A minibinder for an Algoriphagus receiver domain, swap by swap

The target is a response regulator receiver domain-containing protein from Algoriphagus, possibly just one domain of it: MVKRPLIYIIDDDQIVLLLHKLQVTKQQLSEQLLVFSDPKIALESILSLPNENQRLLIFLDINMPEMNGWEFLELLEKQNLHVDIKVILVTSSLSISDKKKATESDLVIDFWEKPMEPVNVIQLKDQLGDWLLGK

The starting minibinder has 72 residues: HEEEEPEEDVEEIREALRDLFREYVRALKENGERADADAFFDAYEDILEEKGDDPRFLRVFYEVYLDIIAEQ

Computed backbone of the complex, before any changes:
Amino acid sequence: MVKRPLIYIIDDDQIVLLLHKLQVTKQQLSEQLLVFSDPKIALESILSLPNENQRLLIFLDINMPEMNGWEFLELLEKQNLHVDIKVILVTSSLSISDKKKATESDLVIDFWEKPMEPVNVIQLKDQLGDWLLGK
Amino acid sequence: HEEEEPEEDVEEIREALRDLFREYVRALKENGERADADAFFDAYEDILEEKGDDPRFLRVFYEVYLDIIAEQ
């Protein structure tokens, strides 16, 4: 089997998780997809991944109770993992301050408004190209 | 007229969903239940999966869902 990136969808809203799972699956972005309503559980899952030759694409909500998306990113960046991680921030409202803050993270490659749209995923596939194919 | 412009079809879907969600929320409240994401997931998961390849429906569903839960 070709080894492709693992995909995580992290959002505390079950409707959002379903909508985004459907979109990711529809566009065949994923062979390995996990959804998490709790960012702490998602972080624990990432920490258990092998530290070699693993690619991870994360669709991350910002506004979550207890641990927001910014706190999740900060914790993730401190881990010094050897996993190749790319993050798409997905939020209910695009704000200038959030967009500026997103550009300060080396992991974040884009910033989308909910819900994820087919055009977003199609453009992402084109942008990432061989990275998504495990090449 | 059955051949409508796409924007008019979207607005018809939006108004139909708004009416549907308001009735559902009213029923939830009458039973002492919360109108939250879990309630909507339980009620509409099958419809969302059935229409999962129609991005206009999914977008309008989410927009109306957000409006309704913000009213609560």

The site centres on the target's helical, hydrophobic Ile15, Val16, Leu18 and Leu19, bordered by its Asp13, Lys26, Lys114, Pro115 and Pro118. The binder covers it with helices 2 and 3 and the loop between them. All structures and outcomes here are a model's predictions, plausible but never measured.

Each step alters the best design so far, called the working design, and is compared with it. Residues belong to the binder unless marked as the target's.

1. The swap p.Tyr62Phe removes the hydroxyl from a helix 3 ring lying against target Val16, Leu19, Lys114 and Pro115. Computed binding goes down sharply, and the model cannot place the binder reliably. The hydroxyl seems to matter, although the starting contacts do not show why.

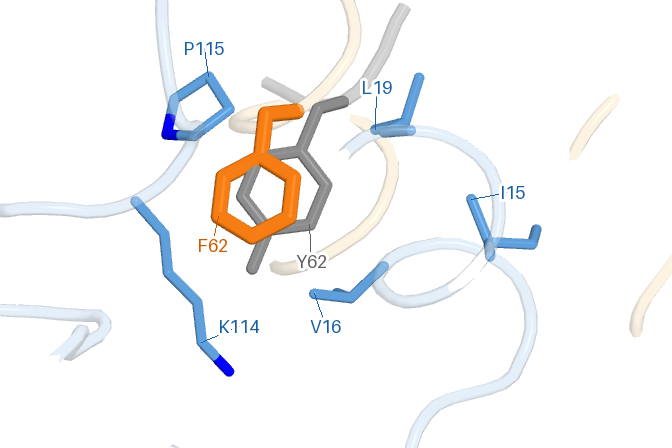
Here p.Tyr62Phe appears with the old side chain gray, the new one orange, and target Ile15, Val16, Leu19, Lys114 and Pro115 blue. These views use one predicted model apiece and draw its polar contacts as dashes; some don't hold up in repeat predictions, and the text doesn't count them.

2. In helix 2, p.Glu49Asp shortens an acid that grazes target Leu18 and Leu22. The variant is inferior by the score, with no dependable pose. A shorter side chain may hold its charge too near these leucines.

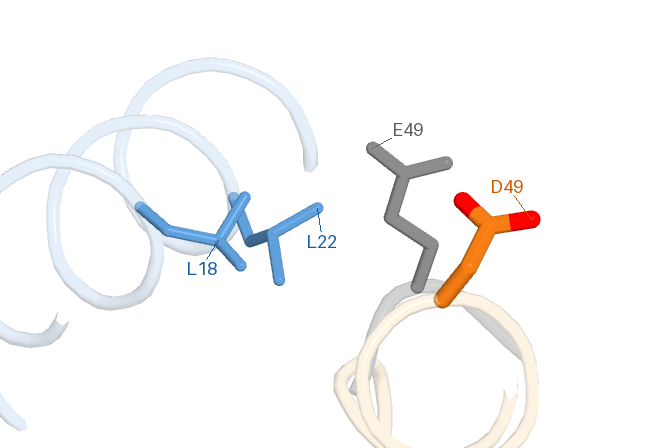
The swap p.Glu49Asp is overlaid on the earlier pose beside target Leu18 and Leu22.

3. With p.Tyr65Arg, helix 3 gives up a ring that hydrogen-bonds to target Asp13 and rests on target Asp13 and Ile15. Computed binding falls steeply and the docking becomes uncertain. Arginine could pair with an aspartate, but probably cannot replace the ring's packing.

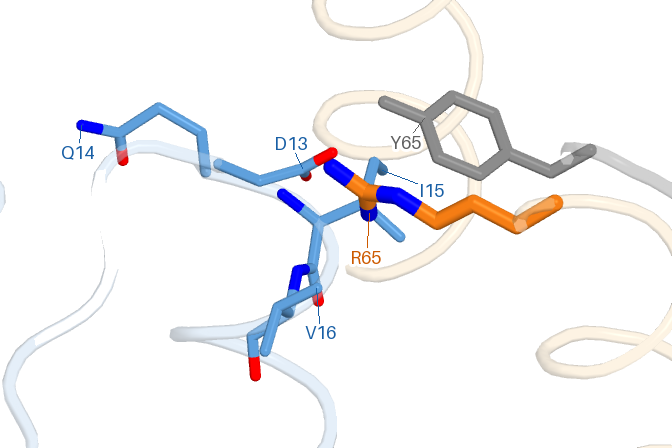
Target Asp13, Gln14, Ile15 and Val16 accompany an overlay of p.Tyr65Arg.

4. This step pairs p.Val10Glu, off the interface in helix 1, with p.Asp38Ala, where helix 2 brushes target Gln14. The result is far inferior by the score and has no reliable pose. A charge at position 10 might disturb the fold, but neither swap is isolated.

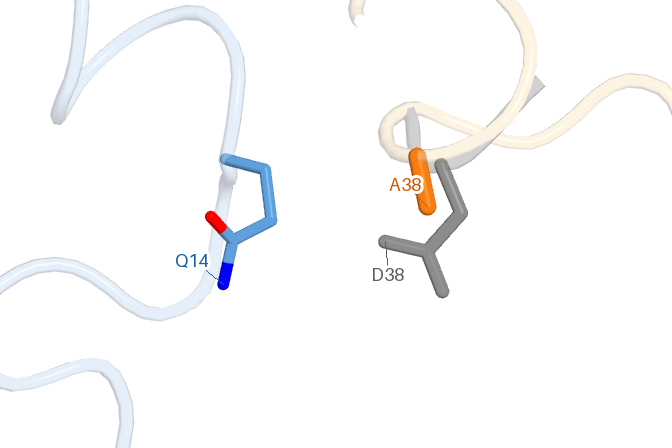
An overlay shows p.Asp38Ala near target Gln14.

5. Here p.Glu45Met changes a helix 2 contact with target Leu18, while p.Tyr62Arg replaces the ring against target Val16, Leu19, Lys114 and Pro115. Computed binding drops a long way, leaving no trustworthy placement. Given step 1, the lost tyrosine is the likelier cause.

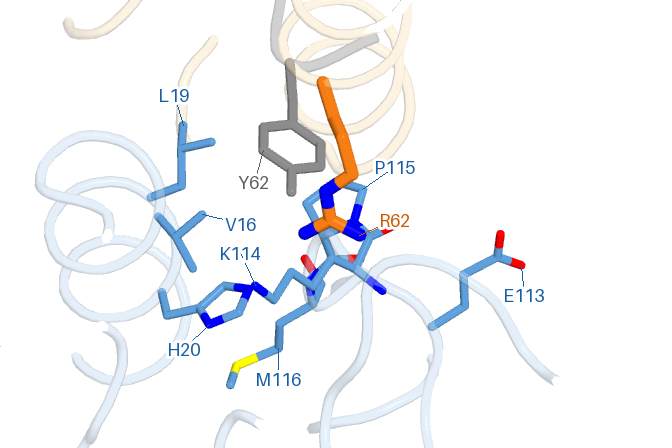
The swap p.Tyr62Arg is overlaid among target residues including Val16, Leu19, Lys114 and Pro115.

6. Two helix 2 neighbours change: p.Ala37Ser, which skims target Asp13, Gln14 and Ile15, and p.Asp38Ala, at the edge of target Gln14. Computed binding goes up greatly, and both swaps enter the working design. Ser37 settles against target Asp13 and Gln14 and hydrogen-bonds to the latter's backbone, while Ala38 stays peripheral. The new bond is a plausible reason, though removing an acid near target Asp13 may also help.

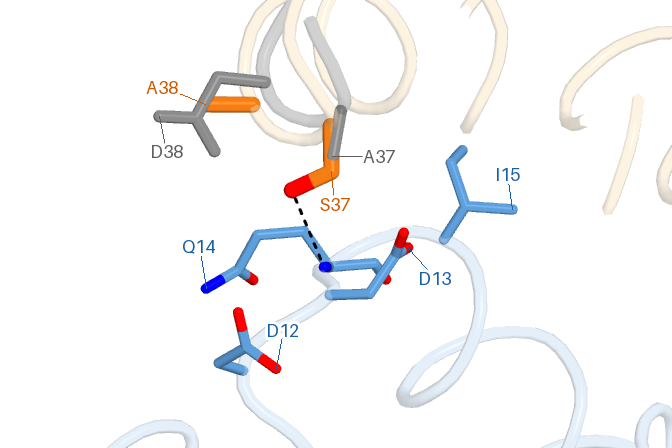
Both p.Ala37Ser and p.Asp38Ala appear with target Asp12, Asp13, Gln14 and Ile15.

7. In helix 3, p.Pro55Arg replaces a contact with target Pro118, and p.Tyr65Leu replaces the ring on target Asp13 and Ile15. By the score the pair is far inferior, and no convincing pose emerges. Leucine cannot make the tyrosine's hydrogen bond, though losing the proline could also contribute.

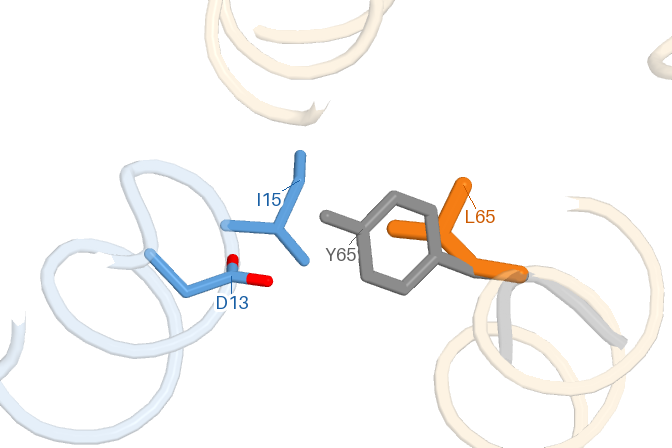
An overlay places p.Tyr65Leu beside target Asp13 and Ile15.

8. The swap p.Ala38Asp restores the acid bordering target Gln14, alongside p.Glu63Ser at a helix 3 position without steady contact. Computed binding goes down. Neither new residue engages the target, the binder shifts, and Ser37 loses its packing and hydrogen bond. An acid at 38 may be unwelcome, but the second swap clouds that reading.

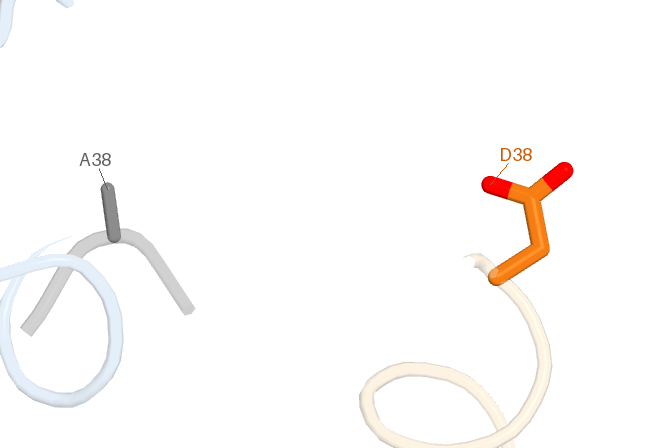
The swap p.Ala38Asp is shown with the old binder laid onto the new pose and no target residue in range.

9. With p.Phe41Thr, helix 2 trades a ring lying on target Gln14 and Leu18 for a small polar group. This is inferior by the score. Thr41 hardly reaches target Leu18, and the pose moves, breaking the Ser37 contacts. A hydroxyl probably suits this leucine surface poorly.

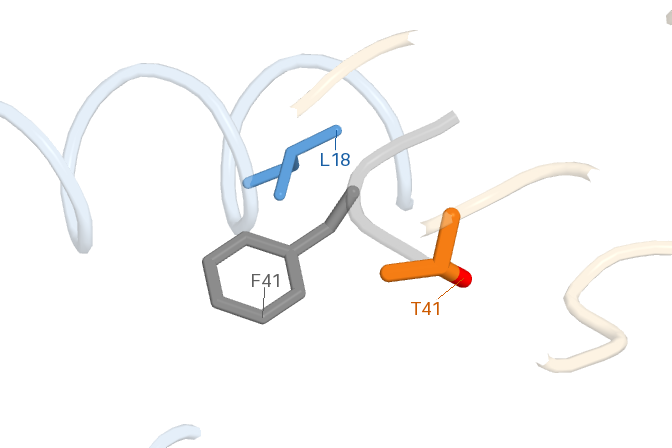
Target Leu18 is drawn with p.Phe41Thr, the old binder laid onto the new pose.

10. Next, p.Ser37Gly removes the side chain bonded to the target's Gln14 backbone, and p.Asp53Asn neutralizes the loop's salt bridge to target Lys26. Computed binding declines. Both new residues make only glancing contact, and Arg59 loses its salt bridge to target Glu117. Either swap could be responsible, and glycine may also loosen the helix.

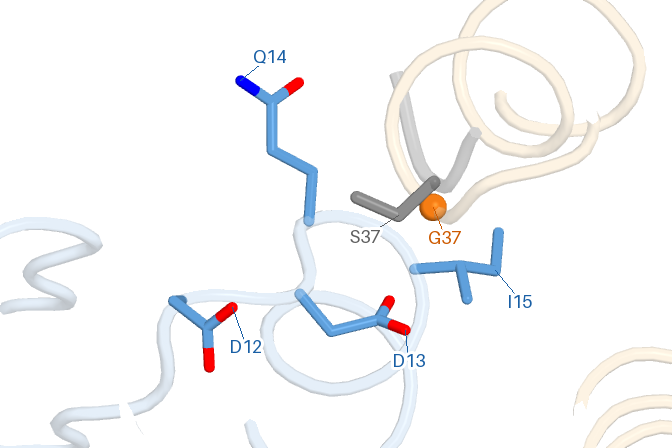
The swap p.Ser37Gly is seen with target Asp12, Asp13, Gln14 and Ile15.

11. This step combines p.Phe40Gln, where helix 2 covers target Ile15, with p.Arg59Glu, where helix 3 pairs with target Glu117. The score rates it inferior. Both contacts vanish, and the binder shifts, detaching Ser37. Lost hydrophobic cover and repulsion between acids are both reasonable explanations.

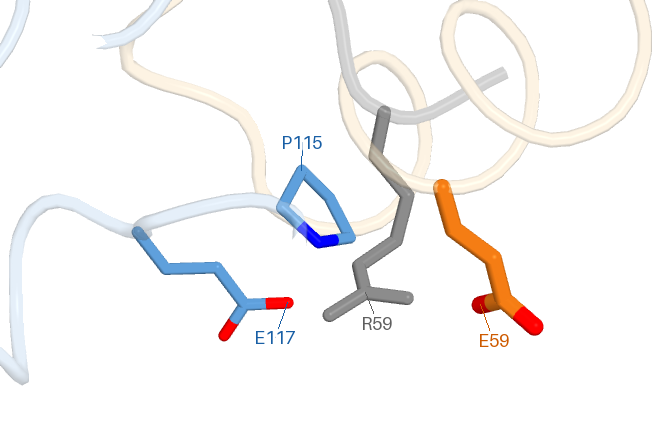
Target Pro115 and Glu117 are drawn with p.Arg59Glu.

12. In the loop, p.Gly52Ala adds a methyl group to a residue just within reach of target Leu22. Computed binding goes up, and the working design adopts the swap. Ala52 now rests against that leucine, probably burying more hydrophobic surface and perhaps steadying the loop.

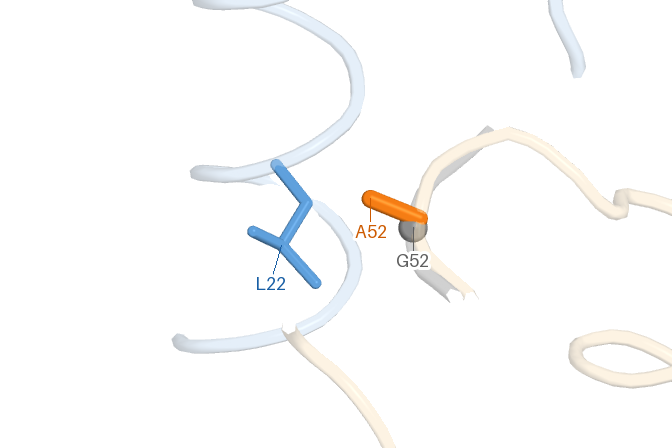
The swap p.Gly52Ala appears beside target Leu22.

13. The swap p.Glu12Arg reverses a helix 1 charge that has no lasting target contact. Computed binding is essentially unchanged, so Glu12 stays. The arginine finds no partner on the target either, which likely explains the indifference.

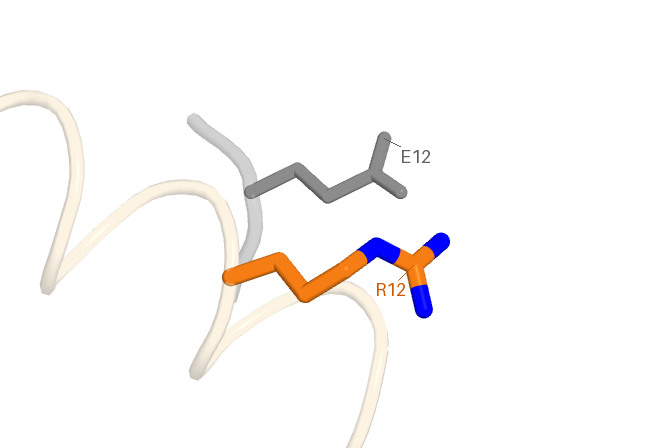
No target residue is near enough to be drawn with p.Glu12Arg.

14. Two rings on target Ile15 change through p.Phe40Ile and p.Tyr65Asn, the second also being bonded to target Asp13. The variant is far inferior by the score. Asn65 keeps the hydrogen bond and touches target Ile15, but Ile40 disengages, the pose shifts and Ser37 lets go. The bond at 65 is apparently not enough with both rings gone.

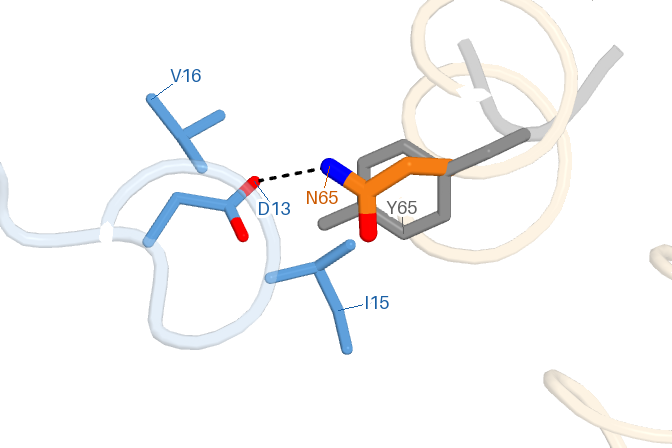
Target Asp13, Ile15 and Val16 are shown with p.Tyr65Asn.

15. Here p.Phe40Tyr adds a hydroxyl to the ring on target Ile15, and p.Leu58Ile reshapes a helix 3 contact with target Leu19. Computed binding goes down heavily. In a shifted pose, Tyr40 has no stable contact and Ile58 meets target Pro115 instead. The hydrophobic centre seems sensitive to polarity or shape, though the two effects cannot be separated.

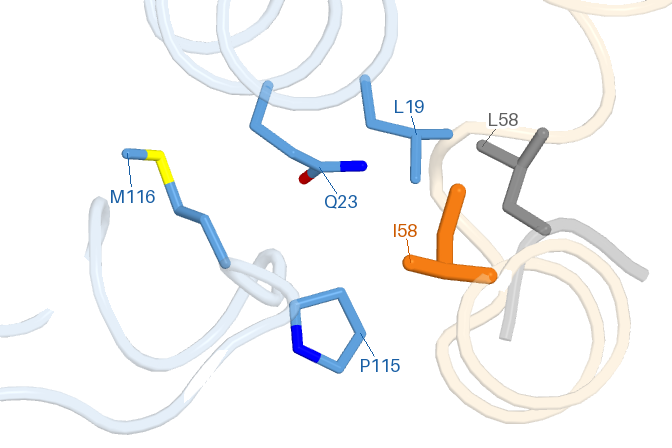
The swap p.Leu58Ile appears with target Leu19, Gln23, Pro115 and Met116.

16. Now p.Tyr62Arg comes alone, replacing the ring against target Val16, Leu19, Lys114 and Pro115. It proves far inferior by the score. Arg62 keeps target Leu19 and Pro115 and gains a salt bridge to target Glu117, but loses target Val16 and Lys114. The charge pair apparently cannot repay the loss of tyrosine's fit.

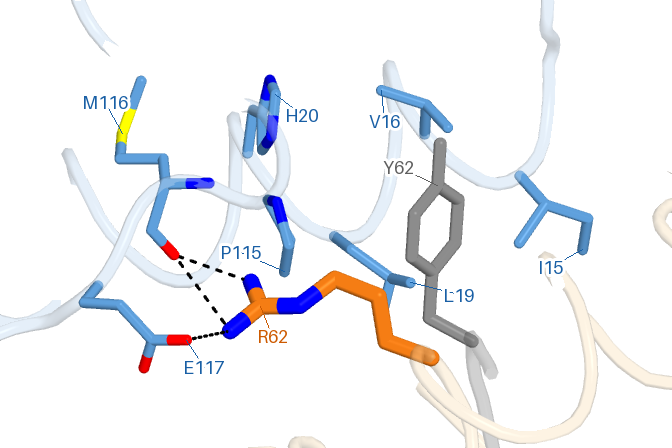
Target residues including Val16, Leu19, Pro115 and Glu117 are drawn around p.Tyr62Arg.

17. The swap p.Asp42Glu lengthens a helix 2 acid with no regular target partner, while p.Tyr65Ser removes the ring on target Asp13 and Ile15. Computed binding plunges, and the binder's placement is unresolved. Serine is probably too small to stand in for tyrosine, consistent with every other replacement at 65.

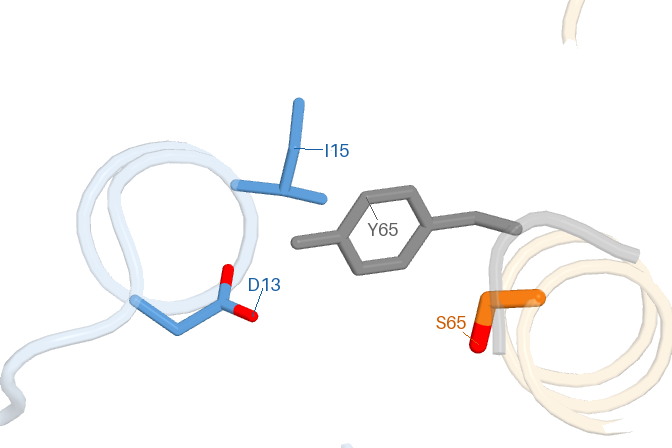
An overlay shows p.Tyr65Ser with target Asp13 and Ile15.

18. With p.Phe41Val the side chain on target Gln14 and Leu18 shrinks, and p.Asp54Ser changes a loop residue lacking steady contact. The pair is superior by the score and joins the working design. Val41 keeps both contacts and adds target Ile15. Ala52 leaves target Leu22 to Glu49 and makes a backbone hydrogen bond to target Gln23, while Pro55 reaches target Glu117. Valine is shaped like the threonine of step 9, suggesting that hydrophobicity matters more than bulk here, though Ser54 may contribute by adjusting the loop.

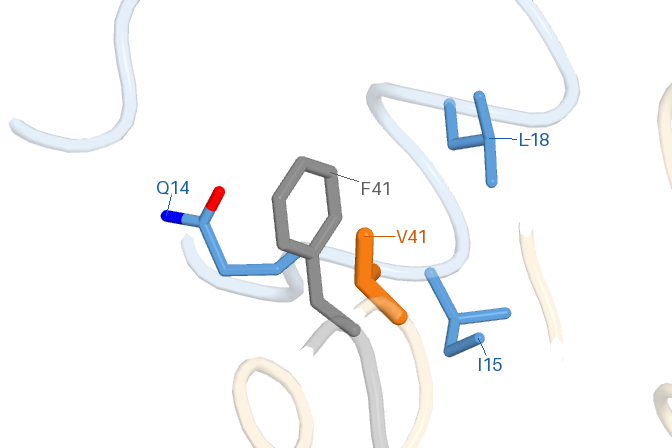
The swap p.Phe41Val is shown with target Gln14, Ile15 and Leu18.

19. In helix 1, p.Tyr24Phe takes the hydroxyl from a ring with no persistent target contact. Computed binding stays about level, and Tyr24 is retained. Phe24 also remains off the interface, where the hydroxyl presumably matters little.

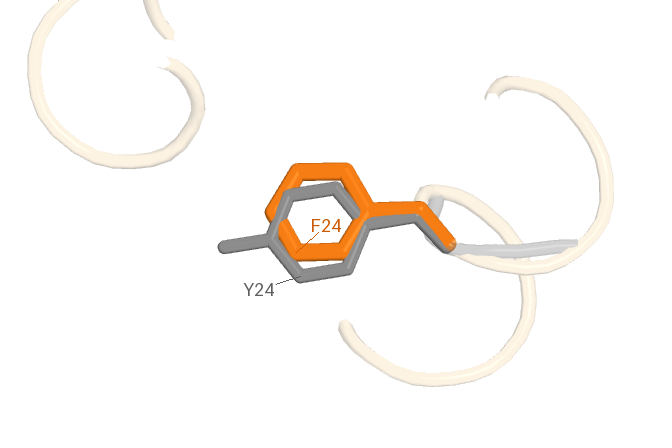
The swap p.Tyr24Phe is shown with no target residue close enough to draw.

The best design comes from step 18 and is far superior to the start by the score, with a confidently predicted interface. It carries p.Ala37Ser, p.Asp38Ala, p.Phe41Val, p.Gly52Ala and p.Asp54Ser: HEEEEPEEDVEEIREALRDLFREYVRALKENGERADSAAFVDAYEDILEEKADSPRFLRVFYEVYLDIIAEQ

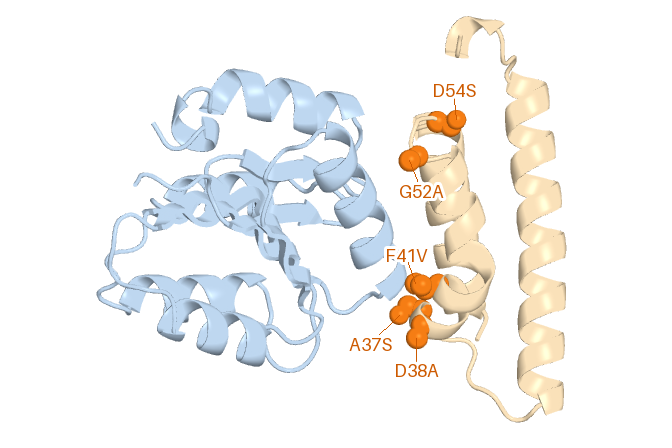
The final complex has the target pale blue and the binder pale orange, with side chains that differ from the start as orange spheres.

The predictions favor a binder that covers the target's Ile15, Leu18 and Leu19 with hydrophobic side chains: Phe40, Val41, Leu48, Leu58 and Phe61. They especially favor two tyrosines, each combining ring packing with a hydrogen bond. Tyr65 bonds to target Asp13, and in the final model Tyr62 bonds to target Ser92, which may explain step 1.

At the rim, they favor a small hydrogen-bonding serine at 37 together with alanine at 38, and alanine over glycine at 52. An acid at 53 facing target Lys26 also appears useful, although it is never tested alone. They argue against replacing either tyrosine, shortening Glu49 or making position 41 polar. Less certainly, because those swaps come in pairs, they discourage changing Phe40 or Leu58 and placing acids at 38 or 59.